# A minibinder for bacterial 7,8-dihydroneopterin aldolase

Target sequence: MDRIRLVNMTFYGYHGVSAAEKETGRRFEVDCELAVDLAEAGKTDRLTNTIDYAAVYDLIAGIVQNTSFSLLEGLAATVATRVLEEFAVVEATIRVRKVVPPISGYVDYIEVEVTRRQTTPEKLLPPPDDHE

Starting binder sequence: GRTEREIRELEELARESEADIRAARRKERELERAIREGRGDRAALERKKAHVAKNRRGAERSLRKKRQLIAEKRQ

This is the structural model for those sequences.
């Protein structure tokens, strides 16, 4: 299965359990990995035959920047579900990282990874030929 | 107590924002130099610079908010 990866997208968002995080925001890093059949795009070299990477980025940015989740799991799951709803992909894996300064040898970052699979097989069909 | 813990958390988040701003400014300078020297696709470099600047402005807004809350809690 072919893969498309948008790696280390950085956004400011208002996610977290603490009041400070929810009120003031902080930086988050996001990866999006899509399982998709790219055979037709590779043959035709046309945008209509592949996933619009900019549209995926815009969708993710909108969710991360305009919502507030207490848990990174909720944010990641929402992004994964929305990507599957909007794009013709077999599987979406979303990784969300909360990158914080070191705290006395604790951890460098916290990362949650969520994978969801397409449940609407019709979306995996090629779009109708509208070559005009 | 609780107020002191809240201030310490905000100070840690502020230091994170400060580091983010410094990193973004360095990246913007690197992109500006690449544009000046004609390296690569100028339109793509301008878009990358605009993206970094947008994130820097987000960090700056976040930092101002953190400093405001720290000052309020210290009253």
């Amino acid at each position: 299965m072919d893969r498309i990866r948008l790696v280390n997208m950085t956004f400011y968002g208002y996610h977290g359990v603490s009041a400070a995080e929810k009120e003031t925001g902080r930086r988050f890093e996001v990866d999006c990995e899509l399982a998709v059949d790219l055979a037709e795009a590779g043959k035709t070299d046309r945008l209509t035959n592949t996933i619009d990477y900019a549209a995926v980025y815009d969708l993710i940015a909108g969710i991360v920047q305009n919502t507030s989740f207490s848990l990174l799991e909720g944010l990641a799951a929402t992004v994964a579900t929305r990507v599957l709803e909007e794009f013709a992909v077999v599987e979406a894996t979303i990784r969300v990282r909360k990158v914080v300064p070191p705290i006395s040898g604790y951890v460098d970052y916290i990362e949650v990874e969520v994978t969801r699979r397409q449940t609407t097989p019709e979306k995996l069909l090629p779009p109708p030929d509208d070559h005009e | 107590g609780r107020t002191e813990r809240e201030i310490r958390e905000l100070e840690e988040l502020a230091r994170e924002s400060e580091a983010d701003i410094r990193a973004a400014r360095r990246k913007e300078r690197e992109l500006e130099r690449a544009i000046r020297e004609g390296r690569g696709d100028r339109a793509a470099l301008e878009r990358k610079k605009a993206h970094v600047a947008k994130n820097r402005r987000g960090a700056e807004r976040s930092l101002r908010k953190k400093r405001q809350l720290i000052a309020e809690k210290r009253q």

All structures and outcomes here are predictions from a structural model, and none has been measured.

## Contacts with target Tyr12 and the Ala20 to Arg26 stretch

K65H replaces a lysine in the binder's second helix that hydrogen-bonds to target Tyr14 and rests against Thr24. Built from the starting design, the variant is predicted to bind about equally well, so the start remains the incumbent, or best design so far. The histidine contacts target Glu23 and Thr24 and bonds to the Glu23 backbone, perhaps trading one polar contact for another of similar worth.

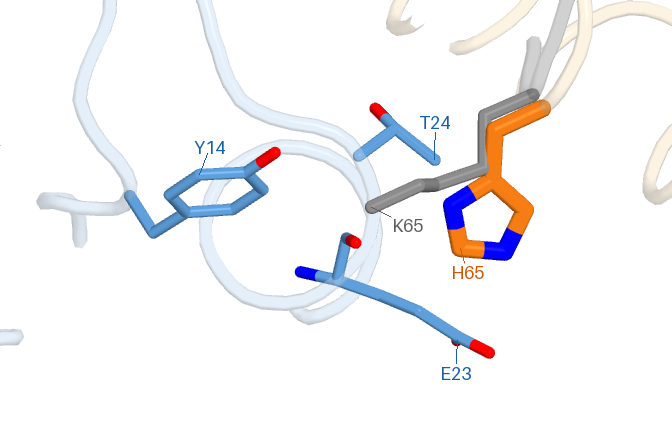
K65H beside target Tyr14, Glu23 and Thr24, with the old side chain gray, the new one orange and target residues blue. Here and below, any dashes link polar atoms that lie close in one sampled model; some don't hold up in repeat predictions, and the text doesn't count them.

G58A adds a methyl group where the second helix only grazes target Tyr12. With this swap, the binder likely ranks above the incumbent, and G58A is carried forward. The alanine sits against the tyrosine, probably filling a small gap while also favoring the helix more than glycine does.

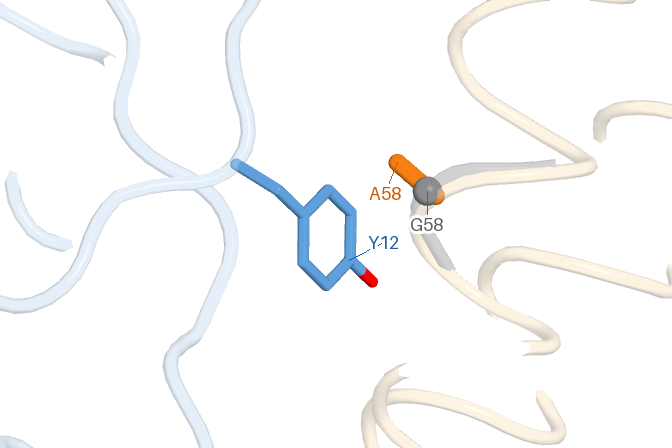
G58A beside target Tyr12.

E16F+K66S changes both helices. Binder Glu16 forms a salt bridge with target Arg26 and touches Pro101, while binder Lys66 lies against target Thr24 and bonds to the Gly25 backbone. The computed comparison with the incumbent comes out about even, and neither swap is kept. The phenylalanine reaches target Val99 and Val100, the serine only brushes Thr24, and binder Leu69 picks up target Glu23. New nonpolar contact may offset the lost polar bonds.

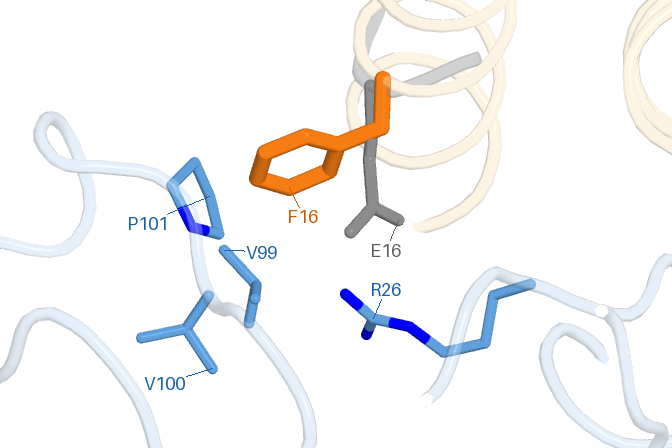
E16F among target Arg26, Val99, Val100 and Pro101.

L13V shortens a first-helix leucine that nestles against target Ala20 and Arg26. Following this swap, the target is expected to be bound far more weakly than by the incumbent. The binder cannot be placed reliably, so there are no new contacts to interpret. Valine branches close to the backbone and may lack the reach and shape this site needs.

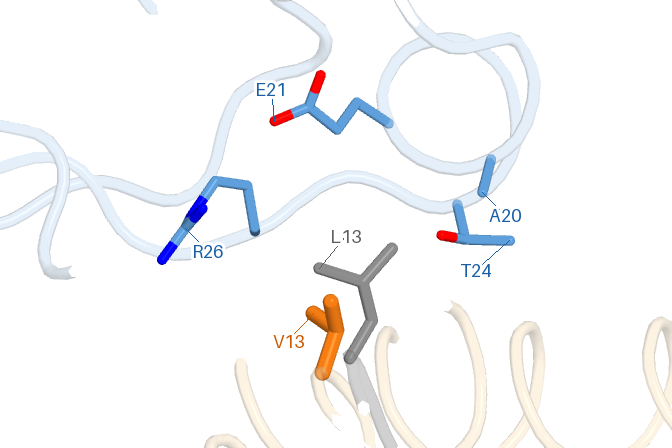
L13V near target Ala20, Glu21, Thr24 and Arg26.

L13K+H51M+S62L replaces the same leucine along with binder His51, which hydrogen-bonds to target Tyr57, and binder Ser62, which bonds to the backbone of target Thr24. Made from the incumbent, this variant is predicted to be much the weaker binder. No dependable bound arrangement emerges. A charge at a packing site, lost hydrogen bonds or crowding could each contribute.

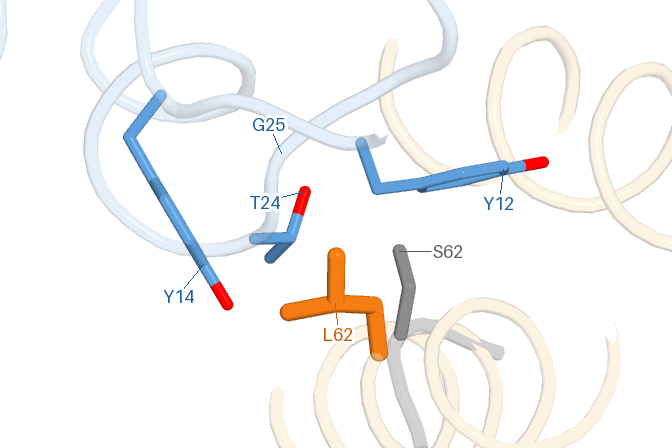
S62L laid onto the earlier design's pose, near target Tyr12, Tyr14, Thr24 and Gly25.

## Around target Thr10, Ser18 and Thr24

E9S+N55R changes binder Glu9, which hydrogen-bonds to target Ser18 and touches Ala20 near the like-charged Glu21, and binder Asn55, which bonds to the backbone of target Thr10. With both swaps, the binder likely ranks far below the incumbent. Its position on the target becomes uncertain. Serine may be too short to keep one bond, or arginine too long to keep the other.

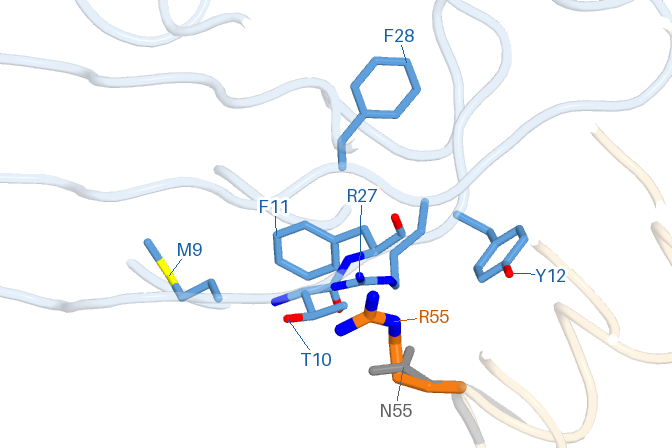
N55R laid onto the earlier design's pose, near target Thr10, Phe11, Tyr12 and Arg27.

E12P+K65Y alters binder Glu12, which skims target Pro101, and binder Lys65, which leans on target Thr24. Set against the incumbent, the computed result is weaker binding. Both new residues keep those contacts, but binder Glu9 loses target Ser18 and Ala20. Proline lacks the backbone hydrogen that helical bonding requires and may distort the first helix, although its effect is not isolated.

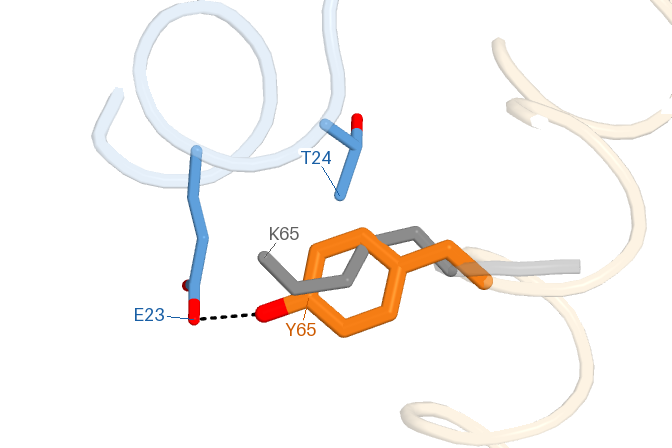
K65Y beside target Glu23 and Thr24.

S62Y puts an aromatic ring in place of the serine bonded to the backbone of target Thr24. After this swap, the target is expected to be held less well than by the incumbent. The new tyrosine touches target Tyr12, Tyr14 and Thr24 and hydrogen-bonds to Tyr14. Target Tyr12 now bonds to binder Lys66 instead of Asp20, suggesting that the added bulk disturbs an arrangement worth more than the new contacts.

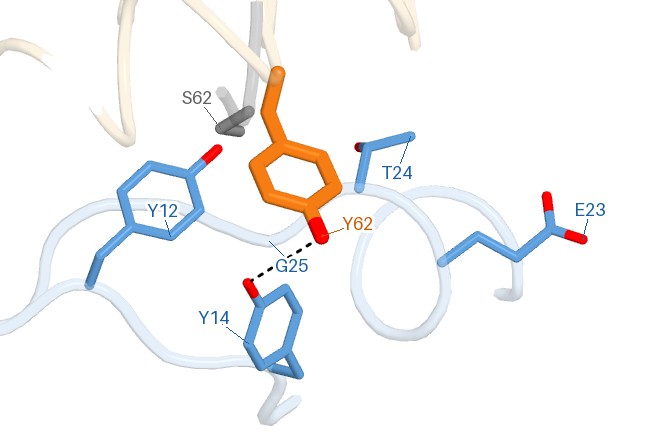
S62Y among target Tyr12, Tyr14, Glu23, Thr24 and Gly25.

E9S+A59M+K65S changes the glutamate bonded to target Ser18, an alanine against target Tyr12 and the lysine on target Thr24. Derived from the incumbent, the variant is modelled as a far weaker binder. It has no trustworthy placement. Methionine may crowd the tyrosine, and the two serines may give up useful contacts. Both variants containing E9S fall sharply, but neither tests it alone.

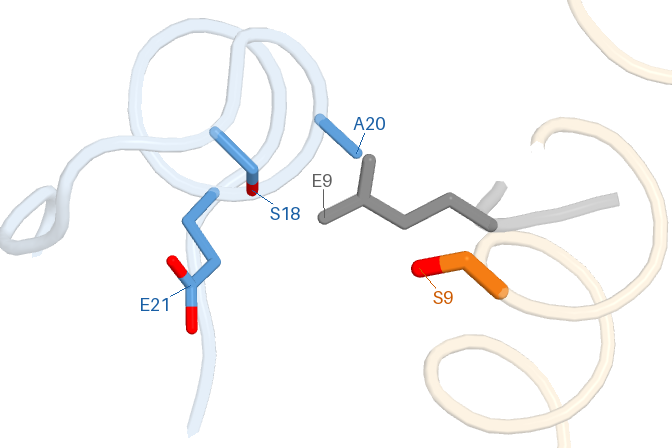
E9S near target Ser18, Ala20 and Glu21.

## The middle of the first helix

L13N substitutes a polar amide for the leucine against target Ala20 and Arg26. With L13N, the binder likely falls far below the incumbent. The asparagine finds no lasting partner, and binder Glu9 loses target Ser18 and Ala20. Asparagine branches at the same point as leucine, so nonpolar character seems to matter here as well as shape.

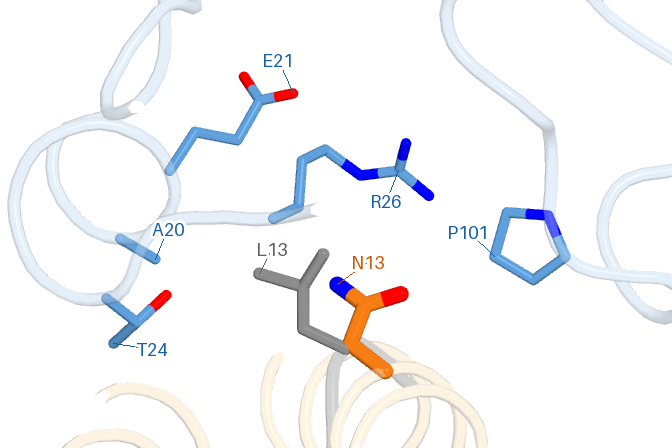
L13N near target Ala20, Glu21, Thr24 and Arg26.

D20A removes a binder aspartate that touches and hydrogen-bonds to target Tyr12 and forms a salt bridge with Arg27. Compared with the incumbent, predicted binding is far worse. The alanine merely rests against target Arg27. The loss probably reflects the carboxylate's ability to engage two polar partners at once, which a methyl group cannot do.

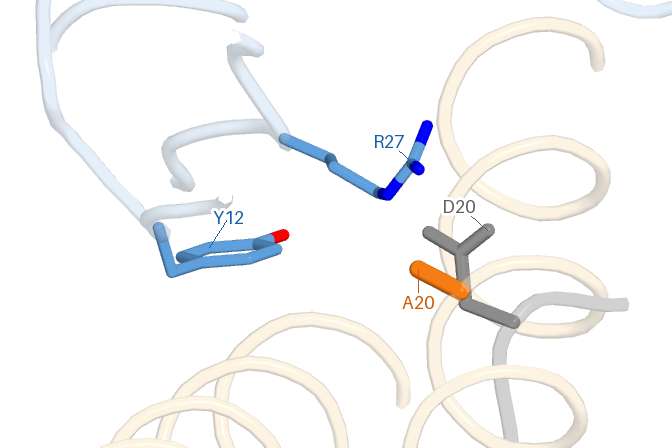
D20A beside target Tyr12 and Arg27.

L13M+E16F replaces two binder residues that meet target Arg26: the leucine that also touches Ala20, and the salt-bridging glutamate that also touches Pro101. Following these swaps, the target is predicted to be bound more weakly than by the incumbent. Methionine contacts target Ala20 and Glu21, while phenylalanine covers Val99, Val100 and Pro101. Neither engages target Arg26, which may cost more than the added packing returns.

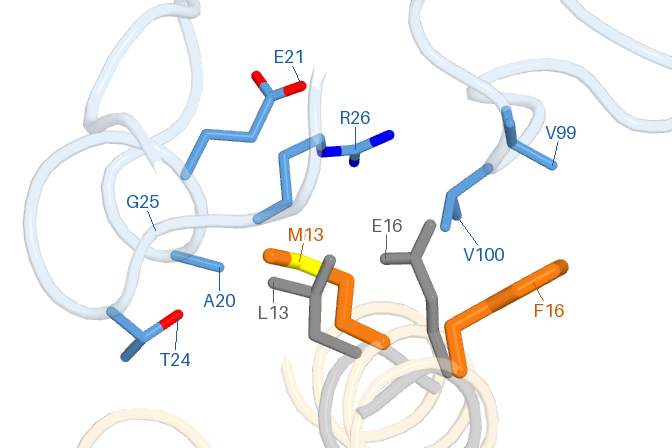
L13M+E16F near target Ala20, Glu21, Arg26, Val99 and Val100.

## The center and rim of the two-helix face

S17A+H51Q+E60Q changes a serine that grazes target Tyr12, the histidine bonded to target Tyr57 and a glutamate with no regular target partner. Built from the incumbent, the variant is the stronger binder in prediction, and all three swaps join G58A. Binder Ala17 still only grazes target Tyr12, and binder Gln60 stays free. Binder Gln51 lightly touches target Thr10, Phe11, Tyr57 and Gln65. These contacts do not explain the gain, and no single swap can be credited.

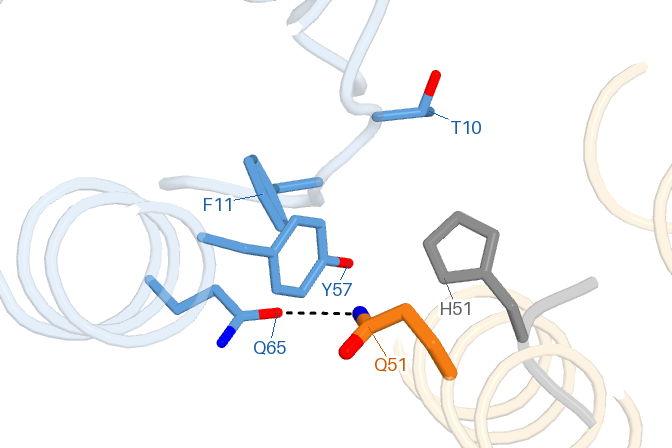
H51Q among target Thr10, Phe11, Tyr57 and Gln65.

E12R+L13I reverses the charge of binder Glu12, now against target Pro101 and Ile103, and reshapes the leucine on target Ala20 and Arg26. With this pair, the binder likely ranks far below the incumbent. The new arginine keeps only target Pro101, and isoleucine makes just glancing contact with Ala20, Glu21, Gly25 and Arg26. As with valine, branching near the backbone may fit poorly, though the charge reversal could share the blame.

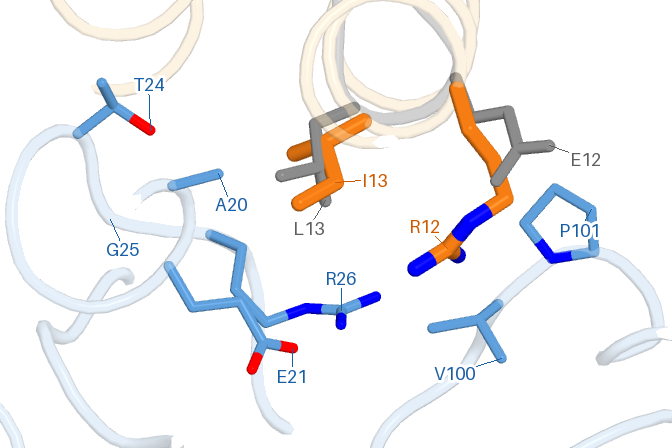
E12R+L13I near target Ala20, Glu21, Arg26 and Pro101.

S62Y returns on the current incumbent, whose serine touches target Tyr12 and bonds to the backbones of Thr24 and Gly25. Against that reference, computed binding is far weaker. The binder shifts, setting the ring against target Tyr12, Gly25 and Arg26. Binder Glu9 leaves target Ser18 and Ala20, while binder Glu16 pairs with target Arg27 but nears the like-charged Glu29. The ring apparently cannot fit without displacing other contacts.

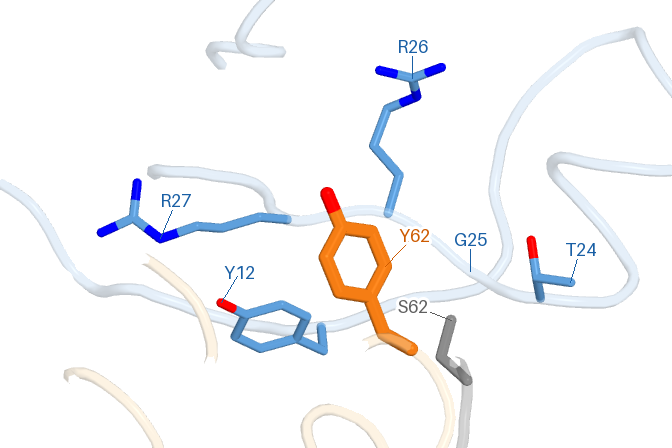
S62Y among target Tyr12, Thr24, Gly25, Arg26 and Arg27.

Q51F replaces the glutamine that lightly touches target Thr10, Phe11, Tyr57 and Gln65. Following Q51F, the target is expected to be bound less well than by the incumbent. The ring settles against target Tyr57, while binder Leu13 trades target Arg26 for Glu21. A rigid aromatic group here may nudge the first helix away from its preferred fit.

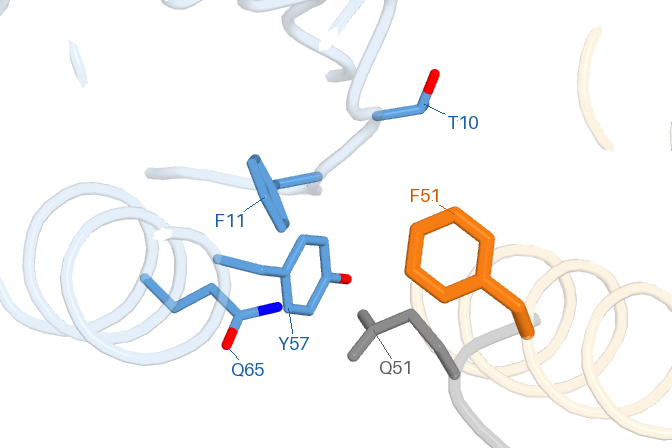
Q51F among target Thr10, Phe11, Tyr57 and Gln65.

A58V enlarges the alanine that lies against target Tyr12. Made from the incumbent, this variant is predicted to be the weaker binder. Valine still touches the tyrosine, and binder Lys65 gains a bond to the backbone of target Glu23, but binder Ser62 loses its bond to target Gly25. Since alanine outranks both glycine and valine, the space probably suits a single methyl group.

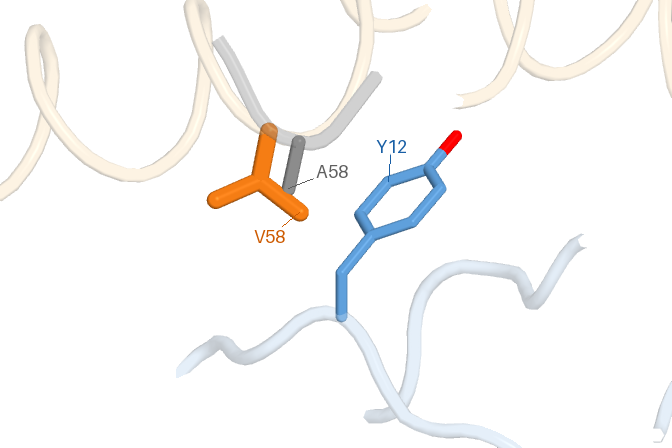
A58V beside target Tyr12.

R8A+K66S removes two positive charges: binder Arg8, which has no consistent target contact, and binder Lys66, which touches target Thr24 and bonds to the Gly25 backbone. With these swaps, the binder likely ranks above the incumbent, and both are kept. The alanine likewise has no partner and the serine only brushes target Thr24, so the contacts leave the improvement unexplained. Overall charge might play a part, but neither swap is tested alone.

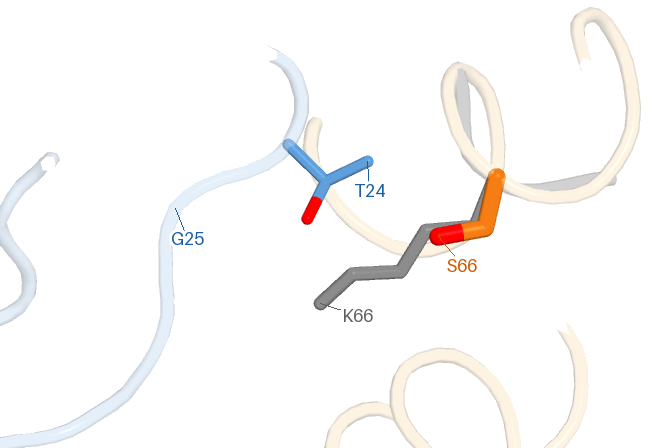
K66S beside target Thr24 and Gly25.

## The whole interface

The best design carries R8A+S17A+H51Q+G58A+E60Q+K66S. It is predicted to bind far better than the start, and its interface is modelled with confidence.

Final binder sequence: GRTEREIAELEELAREAEADIRAARRKERELERAIREGRGDRAALERKKAQVAKNRRAAQRSLRKSRQLIAEKRQ

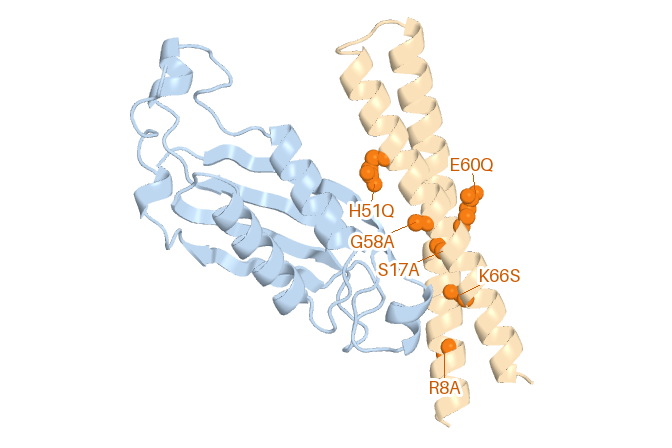
The final complex, with the target pale blue, the binder pale orange and side chains that differ from the start as orange spheres.

On the binder's first helix, the predictions favor leucine at position 13, against target Ala20 and Arg26, and aspartate at 20, linking target Tyr12 and Arg27. Single swaps at either position cause large predicted losses. Glutamates at 9 and 16 add bonds to target Ser18 and Arg26, although their individual worth is less certain.

On the second helix, the predictions favor small residues facing target Tyr12 and the Thr24 and Gly25 backbone: alanine at 58 and a hydrogen-bonding serine at 62. The best design also keeps binder Ala59 against that tyrosine and binder Asn55 bonded to the backbone of target Thr10. At binder position 51, glutamine fares better than phenylalanine, and in the final complex it touches target Phe11 and bonds to Gln65.

The predictions argue against polar or beta-branched residues at binder position 13, losing the carboxylate at 20, adding bulk at 58 or 62, and probably proline within the first helix. They favor a close fit that preserves these contacts over larger side chains that reach more of the target.